# Designing a Minibinder for a Helix and Strand of a DsrE Family Protein

## The site and the first template

The most distinctive feature of this site is a phenylalanine on a target helix, a broad aromatic side chain within reach of four isoleucines from the binder. Beside it runs a target strand whose exposed backbone can pair with a strand from the binder. The target is a DsrE family protein from *Salinimonas*, and the sequence used may be only one domain of it. The binder is a 94-residue minibinder.

Target sequence: MARILVRFTQSPYQGSKAIDGVDFAMAATNYGHQVSALFEGNAVWMWQDDQHPPEGVKNLRKKLNALALFEVEPCYISRSAMSRLQVDIQSDQCVVIDSPGIVALLKQADHVVTF

Starting binder sequence: SRAEKVARLFSEGAAENNPEKVIKYASYFLKLMDEDDEEVSSLLSKFLKILSKFRDKKSVTSSDRSTFSSLLIKLIIIAITFNPGKITIDLSAD

This is the structural model for those sequences.
Amino acid sequence: MARILVRFTQSPYQGSKAIDGVDFAMAATNYGHQVSALFEGNAVWMWQDDQHPPEGVKNLRKKLNALALFEVEPCYISRSAMSRLQVDIQSDQCVVIDSPGIVALLKQADHVVTF
Amino acid sequence: SRAEKVARLFSEGAAENNPEKVIKYASYFLKLMDEDDEEVSSLLSKFLKILSKFRDKKSVTSSDRSTFSSLLIKLIIIAITFNPGKITIDLSAD
Repeated sequence: MARILVRFTQSPYQGSKAIDGVDFAMAATNYGHQVSALFEGNAVWMWQDDQHPPEGVKNLRKKLNALALFEVEPCYISRSAMSRLQVDIQSDQCVVIDSPGIVALLKQADHVVTF
Repeated sequence: SRAEKVARLFSEGAAENNPEKVIKYASYFLKLMDEDDEEVSSLLSKFLKILSKFRDKKSVTSSDRSTFSSLLIKLIIIAITFNPGKITIDLSAD
């Protein structure tokens, strides 16, 4: 059993990276790993309500609800990224984290996978 | 080495736009990783980036795209599972 930190950095709907990250996180818990997530940069937009996905693309906000079901927690969201993008994400699923906290997460993780 | 040969043939398949060759050598790479081949571990990041870029090409069918996504996730999980040290994989940059 390992502590895996999955980092999301890309805007939703910019290719498959966000989808890959969610799928990987859920698969890793199925292998018995302890998985937490960190949303930085443009990935904070993944948590915005009322998304309008491109044609033929699944709603990523709804896909994020599956993370709690698969015990991917905590889900951290970068305070500095929200401030820079002027976004205020309000979700019971998210824990707001500052830069020193992010450094601590990176040091404590056994593995880090960034999407 | 076996790992370098597999990685080279995989890269050739991607350059040739040959999804069957890409699947074949991605599957061989997965087998070498499952056998705990240290040389394979050193090639992993490059392999994952090529696989991800190939999967995202417009010419790749939905079925092949699903296969490549599954292979990508499996490769990462096996690398983490069998490596005694800290793994850091960054797929955010192209």

The structures and the verdicts on binding alike were computed from predicted models, not measured.

The phenylalanine is F24. In the starting model, I73, I76, I77 and I80 on helix 4 of the binder all packed against it, and between them they also reached target residues D23, A27, Y31, I4, H111, V113 and F115. After helix 4, the binder's K86 held the backbone of the target's L106 and A109. The binder's final strand and tail then ran along target residues H111 to F115, with backbone hydrogen bonds from I87, I89 and L91. Charged and polar contacts lay around this core: the binder's R55 with D20, D56 with S16, D94 with K17, and the backbone of S92 with Q10.

Each variant below was compared with the current template, which was replaced only when a variant was predicted to bind better.

## Helix 3, helix 4 and the final strand

The first variant combined D56->E/D90->W, one substitution on helix 3 and one on the strand. It was predicted to destabilize the complex strongly, so the template stayed as it was. In the template, D56 hydrogen-bonded to the target's S16, and D90 packed on T114. E56, one carbon longer with the same charge, formed a salt bridge with K17 instead, while W90 packed on R7 and T114. The binder's S69 also gained a hydrogen bond to D20. These contacts do not explain the large predicted loss, and the pair cannot show which substitution caused it.

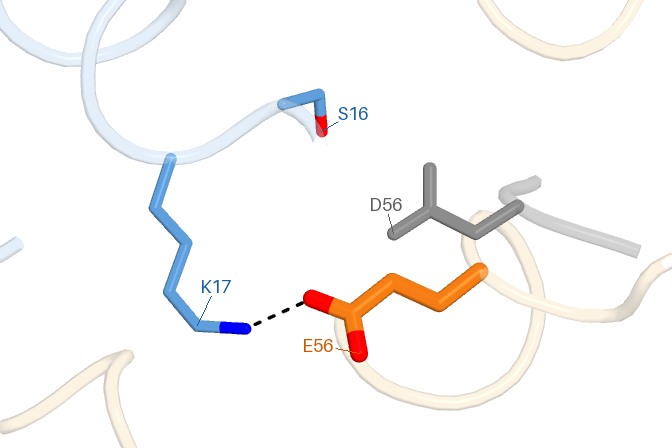
Close-up of D56->E with the target's S16 and K17, showing the old side chain in gray, the new one in orange and the target's residues in blue. In every panel, a dashed line is a polar contact in that particular model; the text follows the consensus of the predictions, so the two can differ.

The second variant carried I80->K/I87->V, on helix 4 and at the start of the strand. Predicted affinity was far lower, and the template was kept. I80 had packed on the target's I4, F24 and H111; I87 had packed on H111 and made backbone hydrogen bonds to H111 and V112. The variant's model gave no dependable placement of the binder, so there were no new contacts to compare. A likely contributor is the charge of K80, which suits nonpolar I4 and F24 poorly, although the effect of V87 was not separated from it.

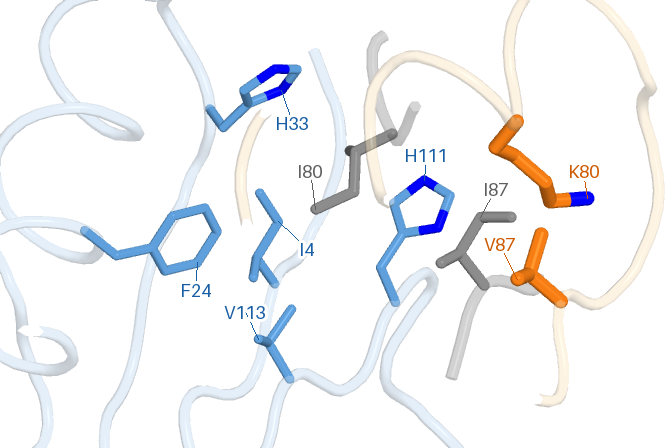
Close-up of I80->K/I87->V, laid onto the earlier design's pose, with the target's I4, F24, H33, H111 and V113.

Next came L91->T, in the tail after the strand. This substitution was predicted to be harmful, and the template did not change. T91 kept the backbone pairing with the target's T114 and added a hydrogen bond from its side chain to the T114 backbone, but the packing of L91 on F115 was gone. Elsewhere, S52 gained a hydrogen bond to K17, and D56 reached G15 and the backbone of S16. The probable reason for the loss is that threonine, smaller and more polar than leucine, is a weaker partner for an aromatic ring.

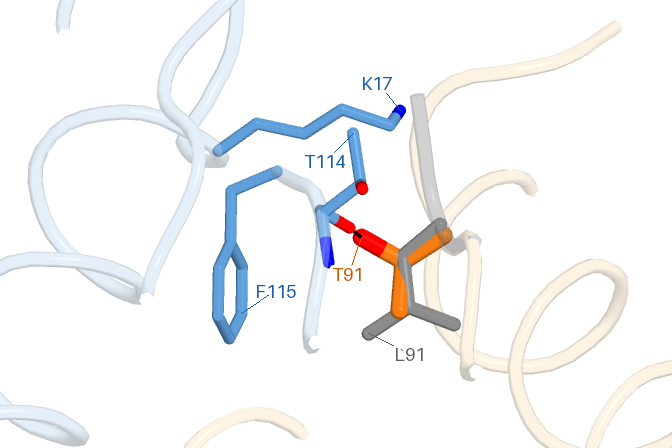
Close-up of L91->T with the target's K17, T114 and F115.

## The Y31 end of helix 4 and the loop beyond it

I77->V trimmed a single carbon from a helix 4 side chain that packed on the target's F24, A27 and Y31. The variant was predicted to be strongly harmful, and I77 remained in the template. The model did not settle on a reliable binding position, so no contacts at V77 could be read. For so conservative a substitution, the size of the predicted loss is left unexplained.

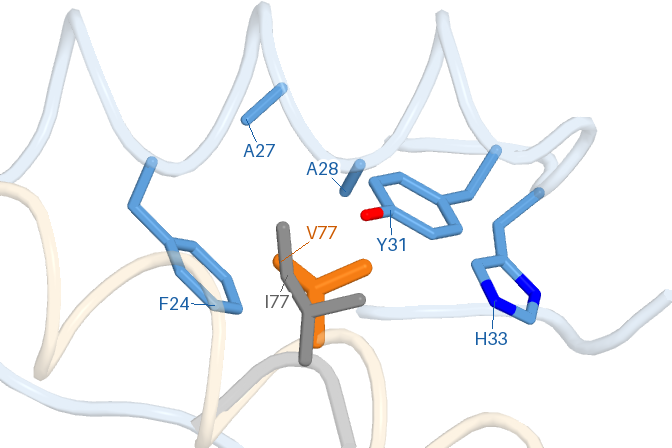
Close-up of I77->V with the target's F24, A27, A28, Y31 and H33.

K86->I/D90->L replaced two charged residues with aliphatic ones, the first in the loop before the strand and the second on the strand. Together they were predicted to destabilize the complex greatly, and neither was carried forward. The side chain of K86 had hydrogen-bonded to the backbone of the target's L106 and A109 and packed on D110; D90 had packed on T114. No trustworthy pose came out of the variant's model. Isoleucine has no polar group with which to replace lysine's hydrogen bonds, which may account for part of the loss, but the two substitutions were not tested apart.

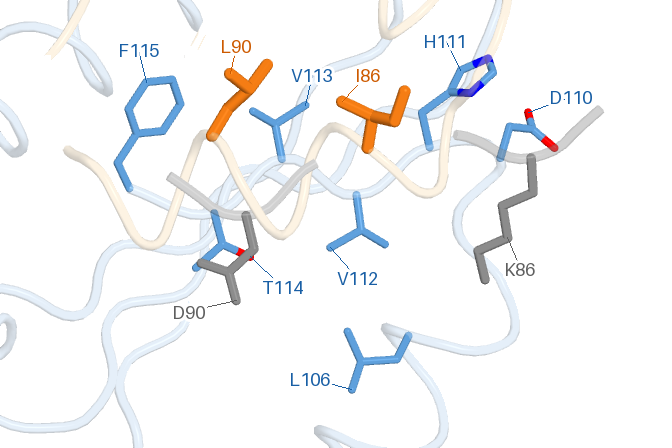
Close-up of K86->I/D90->L, laid onto the earlier design's pose, with the target's L106, D110, H111, V112, V113, T114 and F115.

I77->M returned to helix 4 with a longer, unbranched side chain. It was predicted to be harmless, with affinity about equal to the template's, and I77 was retained. M77 still packed on F24, A27 and Y31 and also reached A28. On helix 3, R55 gained a hydrogen bond to S16, while D56 touched G15 and bonded to the backbone of S16. Methionine is nonpolar and flexible, which probably let it fit the same surface, yet the added contacts brought no predicted gain.

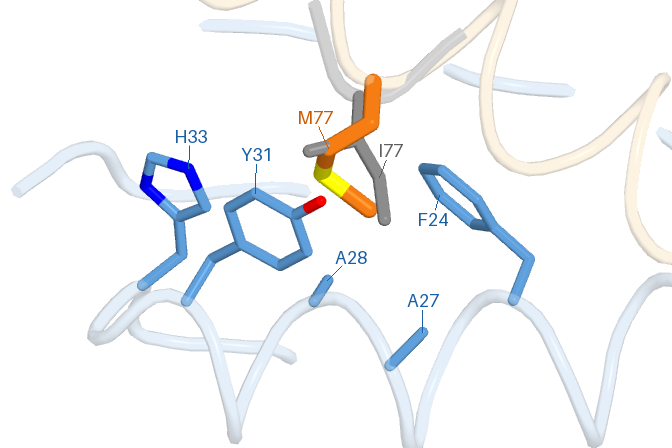
Close-up of I77->M with the target's F24, A27, A28, Y31 and H33.

G85->H/D94->R altered the loop before the strand and the tail after it. The pair was predicted to make little difference, and the template was left alone. Residue 85 had only a marginal contact with the target's H111, as glycine and as histidine. At residue 94, aspartate's salt bridge with K17 disappeared, and arginine, which carries the same charge as K17, found no lasting partner. The salt bridge may therefore contribute little, though a small benefit from H85 could have masked its loss.

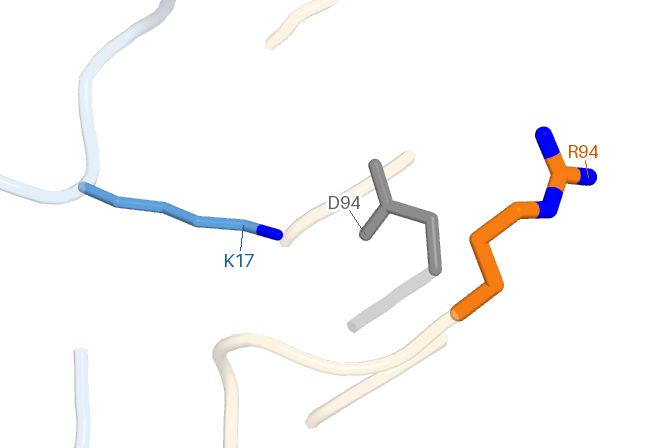
Close-up of D94->R with the target's K17.

## Along the strand and back to helix 4

I89->Y placed an aromatic residue in the middle of the binder's strand. Predicted affinity was lower, and I89 stayed. The backbone hydrogen bonds to the target's V112 and T114 survived, but the side chain no longer packed on V113. Tyrosine, larger than isoleucine and tipped with a polar hydroxyl, was probably a poorer match for that small nonpolar valine.

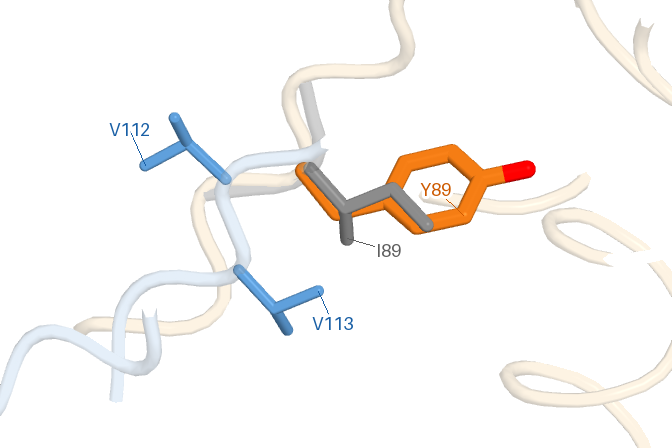
Close-up of I89->Y with the target's V112 and V113.

L91->K put a positive charge in the tail position that had faced F115. It was predicted to be severely harmful, and the template kept its leucine. The model offered no convincing pose, so the fate of the backbone pairing with T114 is unknown. Because L91 had packed on F115, the likely difficulty is a charged group in a nonpolar setting, in keeping with the milder predicted harm from polar but uncharged threonine.

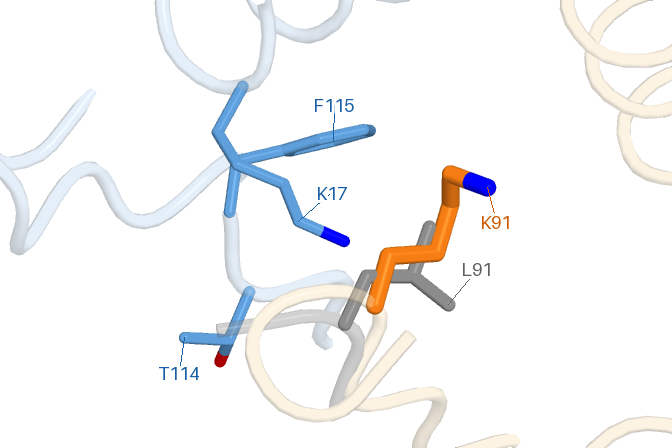
Close-up of L91->K with the target's K17, T114 and F115.

I73->K made a similar exchange on helix 4, where isoleucine had packed on the target's D23 and F24. The variant was predicted to destabilize the complex by a wide margin, and the template was unchanged. A lysine might have been expected to attract the acidic D23, but no dependable placement emerged. The nonpolar contact with F24 probably mattered more than the chance of a new charge pair.

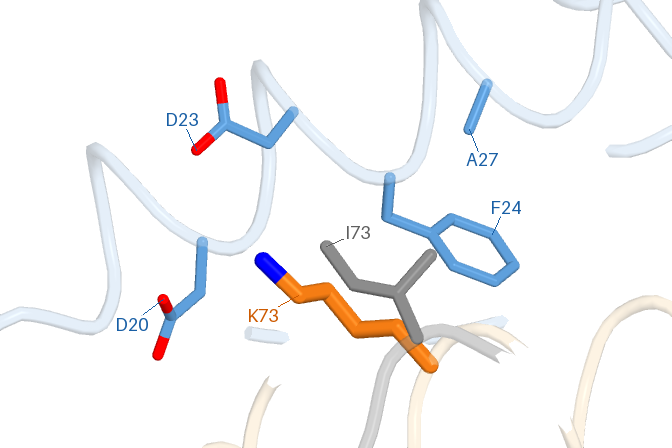
Close-up of I73->K with the target's D20, D23, F24 and A27.

D90->F tested the strand's aspartate without a companion substitution. It was predicted to be strongly harmful, so D90 remained. Both aspartate and phenylalanine packed on the target's T114, which means the contacts give no account of the loss. One possibility is that a bulky, uncharged ring is unwelcome at this position.

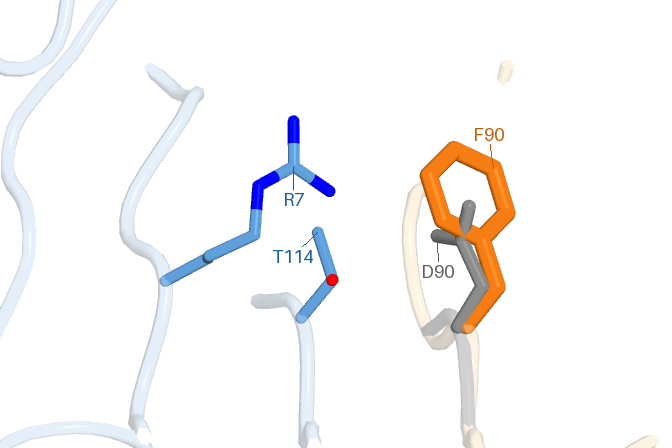
Close-up of D90->F with the target's R7 and T114.

I77->F brought a ring to the helix 4 position already examined with valine and methionine. The substitution was predicted to be harmful, and the template held. F77 packed on F24, A27, A28 and Y31, one residue more than I77 had reached, and D56 gained a hydrogen bond to the backbone of S16. Extra contact did not translate into higher predicted affinity. The ring is bulkier and stiffer than methionine's chain, which may explain why one was tolerated and the other was not.

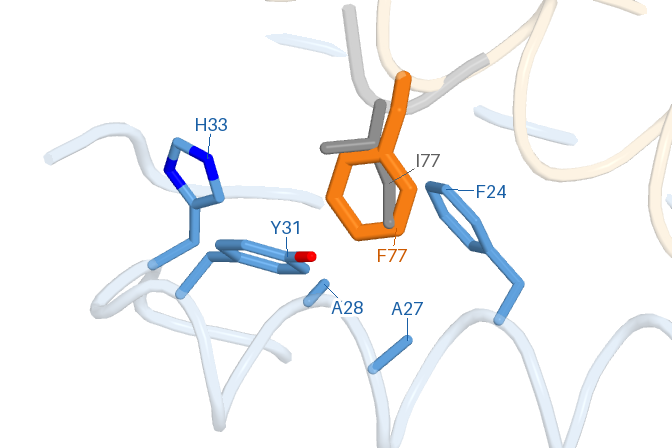
Close-up of I77->F with the target's F24, A27, A28, Y31 and H33.

## Around H111

I80->V/I87->L exchanged one aliphatic residue for another at two positions that both touched the target's H111. The pair was predicted to be helpful, and both substitutions were carried into a new template. V80 still packed on I4, F24 and H111, and its backbone gained a hydrogen bond to H111. L87 preserved the packing on H111 and the backbone bonds to H111 and V112. Nearby, T81 now packed on H33. Keeping both side chains nonpolar probably preserved the core, while the added hydrogen bond may have helped; the credit cannot be divided between the two substitutions.

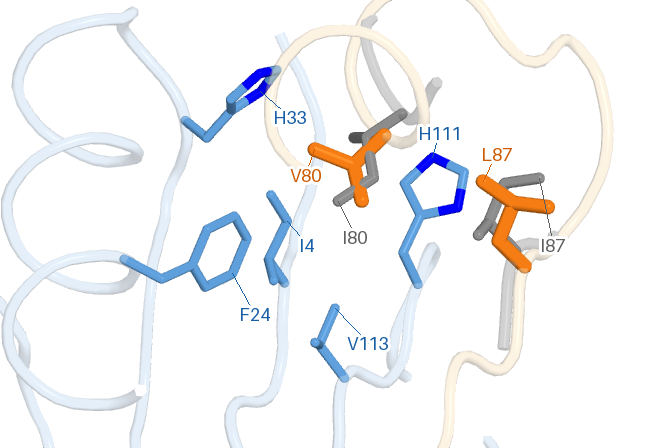
Close-up of I80->V/I87->L with the target's I4, F24, H33, H111 and V113.

N83->P, in the loop after helix 4, was made on this V80/L87 template. It was predicted to be harmless, with no clear change in affinity, and N83 was kept. Asparagine had made only slight contact with H111, whereas the proline packed on it. At the same time, T81 lost its packing on H33. The gain and the loss may have roughly cancelled.

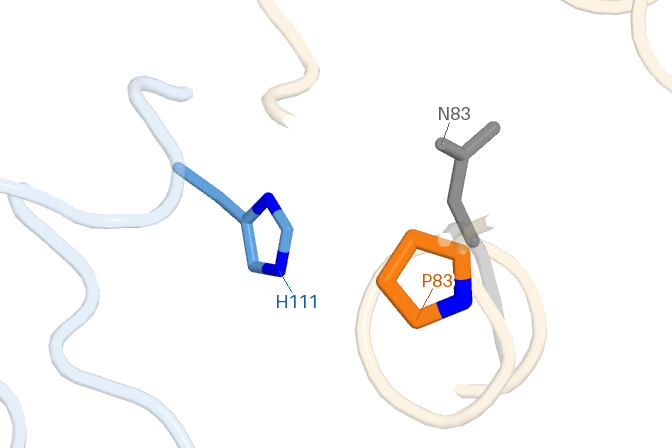
Close-up of N83->P with the target's H111.

## Around Y31 and H33

I77->V was then tried again, this time beside V80 and L87. Here it was predicted to stabilize the complex, and V77 joined the template. Isoleucine had packed on F24, A27, A28 and Y31; valine kept all of these except A28. The same substitution had been predicted to be strongly harmful in the starting design, so its effect depended on the residues around it. The contacts do not show why.

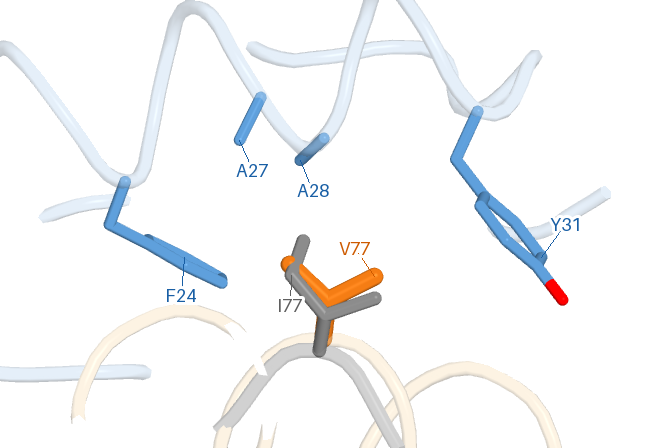
Close-up of I77->V with the target's F24, A27, A28 and Y31.

T81->M/T88->V changed the end of helix 4 and the strand. Predicted affinity was lower than the template's, and both threonines stayed. T81 had packed on Y31 and H33 and hydrogen-bonded to H33, while M81 packed only on Y31. Residue 88 made no more than marginal contact with V112 in either form, and the backbone of L91 gained a hydrogen bond to K17. The likeliest reason is that methionine cannot replace threonine's hydrogen bond, though V88 was never tested alone.

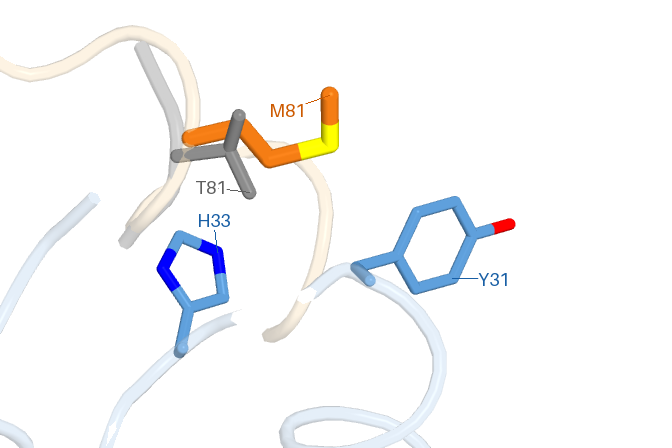
Close-up of T81->M with the target's Y31 and H33.

## The final complex

The best design overall was the template carrying I77->V/I80->V/I87->L. Its predicted affinity was far higher than that of the starting design, and its modelled interface was confident. Whether it binds in reality is unknown.

Final binder sequence: SRAEKVARLFSEGAAENNPEKVIKYASYFLKLMDEDDEEVSSLLSKFLKILSKFRDKKSVTSSDRSTFSSLLIKLIVIAVTFNPGKLTIDLSAD

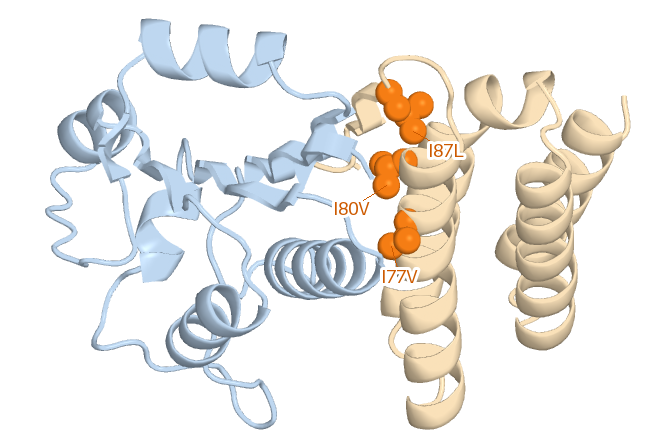
The whole final complex, with the target in pale blue, the binder in pale orange, and the side chains that differ from the start, V77, V80 and L87, as orange spheres.

## What this target wants from a binder

The predictions favor a nonpolar helix face against F24. Binder positions 73, 76, 77 and 80 carry it, reaching on to A27, Y31, I4, V113 and F115. Lysine at 73 was predicted to be very harmful, as was lysine at 80 in a paired variant. Valine at 80 did well together with L87. Position 77 calls for more care: methionine was tolerated, phenylalanine was not, and valine was favored only once V80 and L87 were present. Position 76 was never varied.

Along the target strand, the predictions favor backbone pairing from positions 87, 89 and 91, backed by aliphatic side chains. Isoleucine at 89 suits V113 better than tyrosine, and leucine at 91 suits F115 better than threonine or lysine. At 87, leucine belonged to a favorable pair and valine to an unfavorable one, so its own effect is uncertain.

Polar residues appear useful at the edges. Aspartate at 90 is best left alone: phenylalanine was predicted to be strongly harmful there, and tryptophan and leucine appeared in variants that fared just as badly. K86, with its grip on the backbone of L106 and A109, and T81, with its hydrogen bond to H33, also seem worth keeping, though each was changed only alongside another residue. The salt bridge from D94 to K17 looks less critical, with the same reservation. R55 and S92 were never varied, so their contacts with D20 and Q10 remain untested.

The broadest caution is against placing charge where the binder meets F24 or F115, and against counting contacts as if each one added affinity. Several variants gained contacts and were still predicted to bind no better, or worse.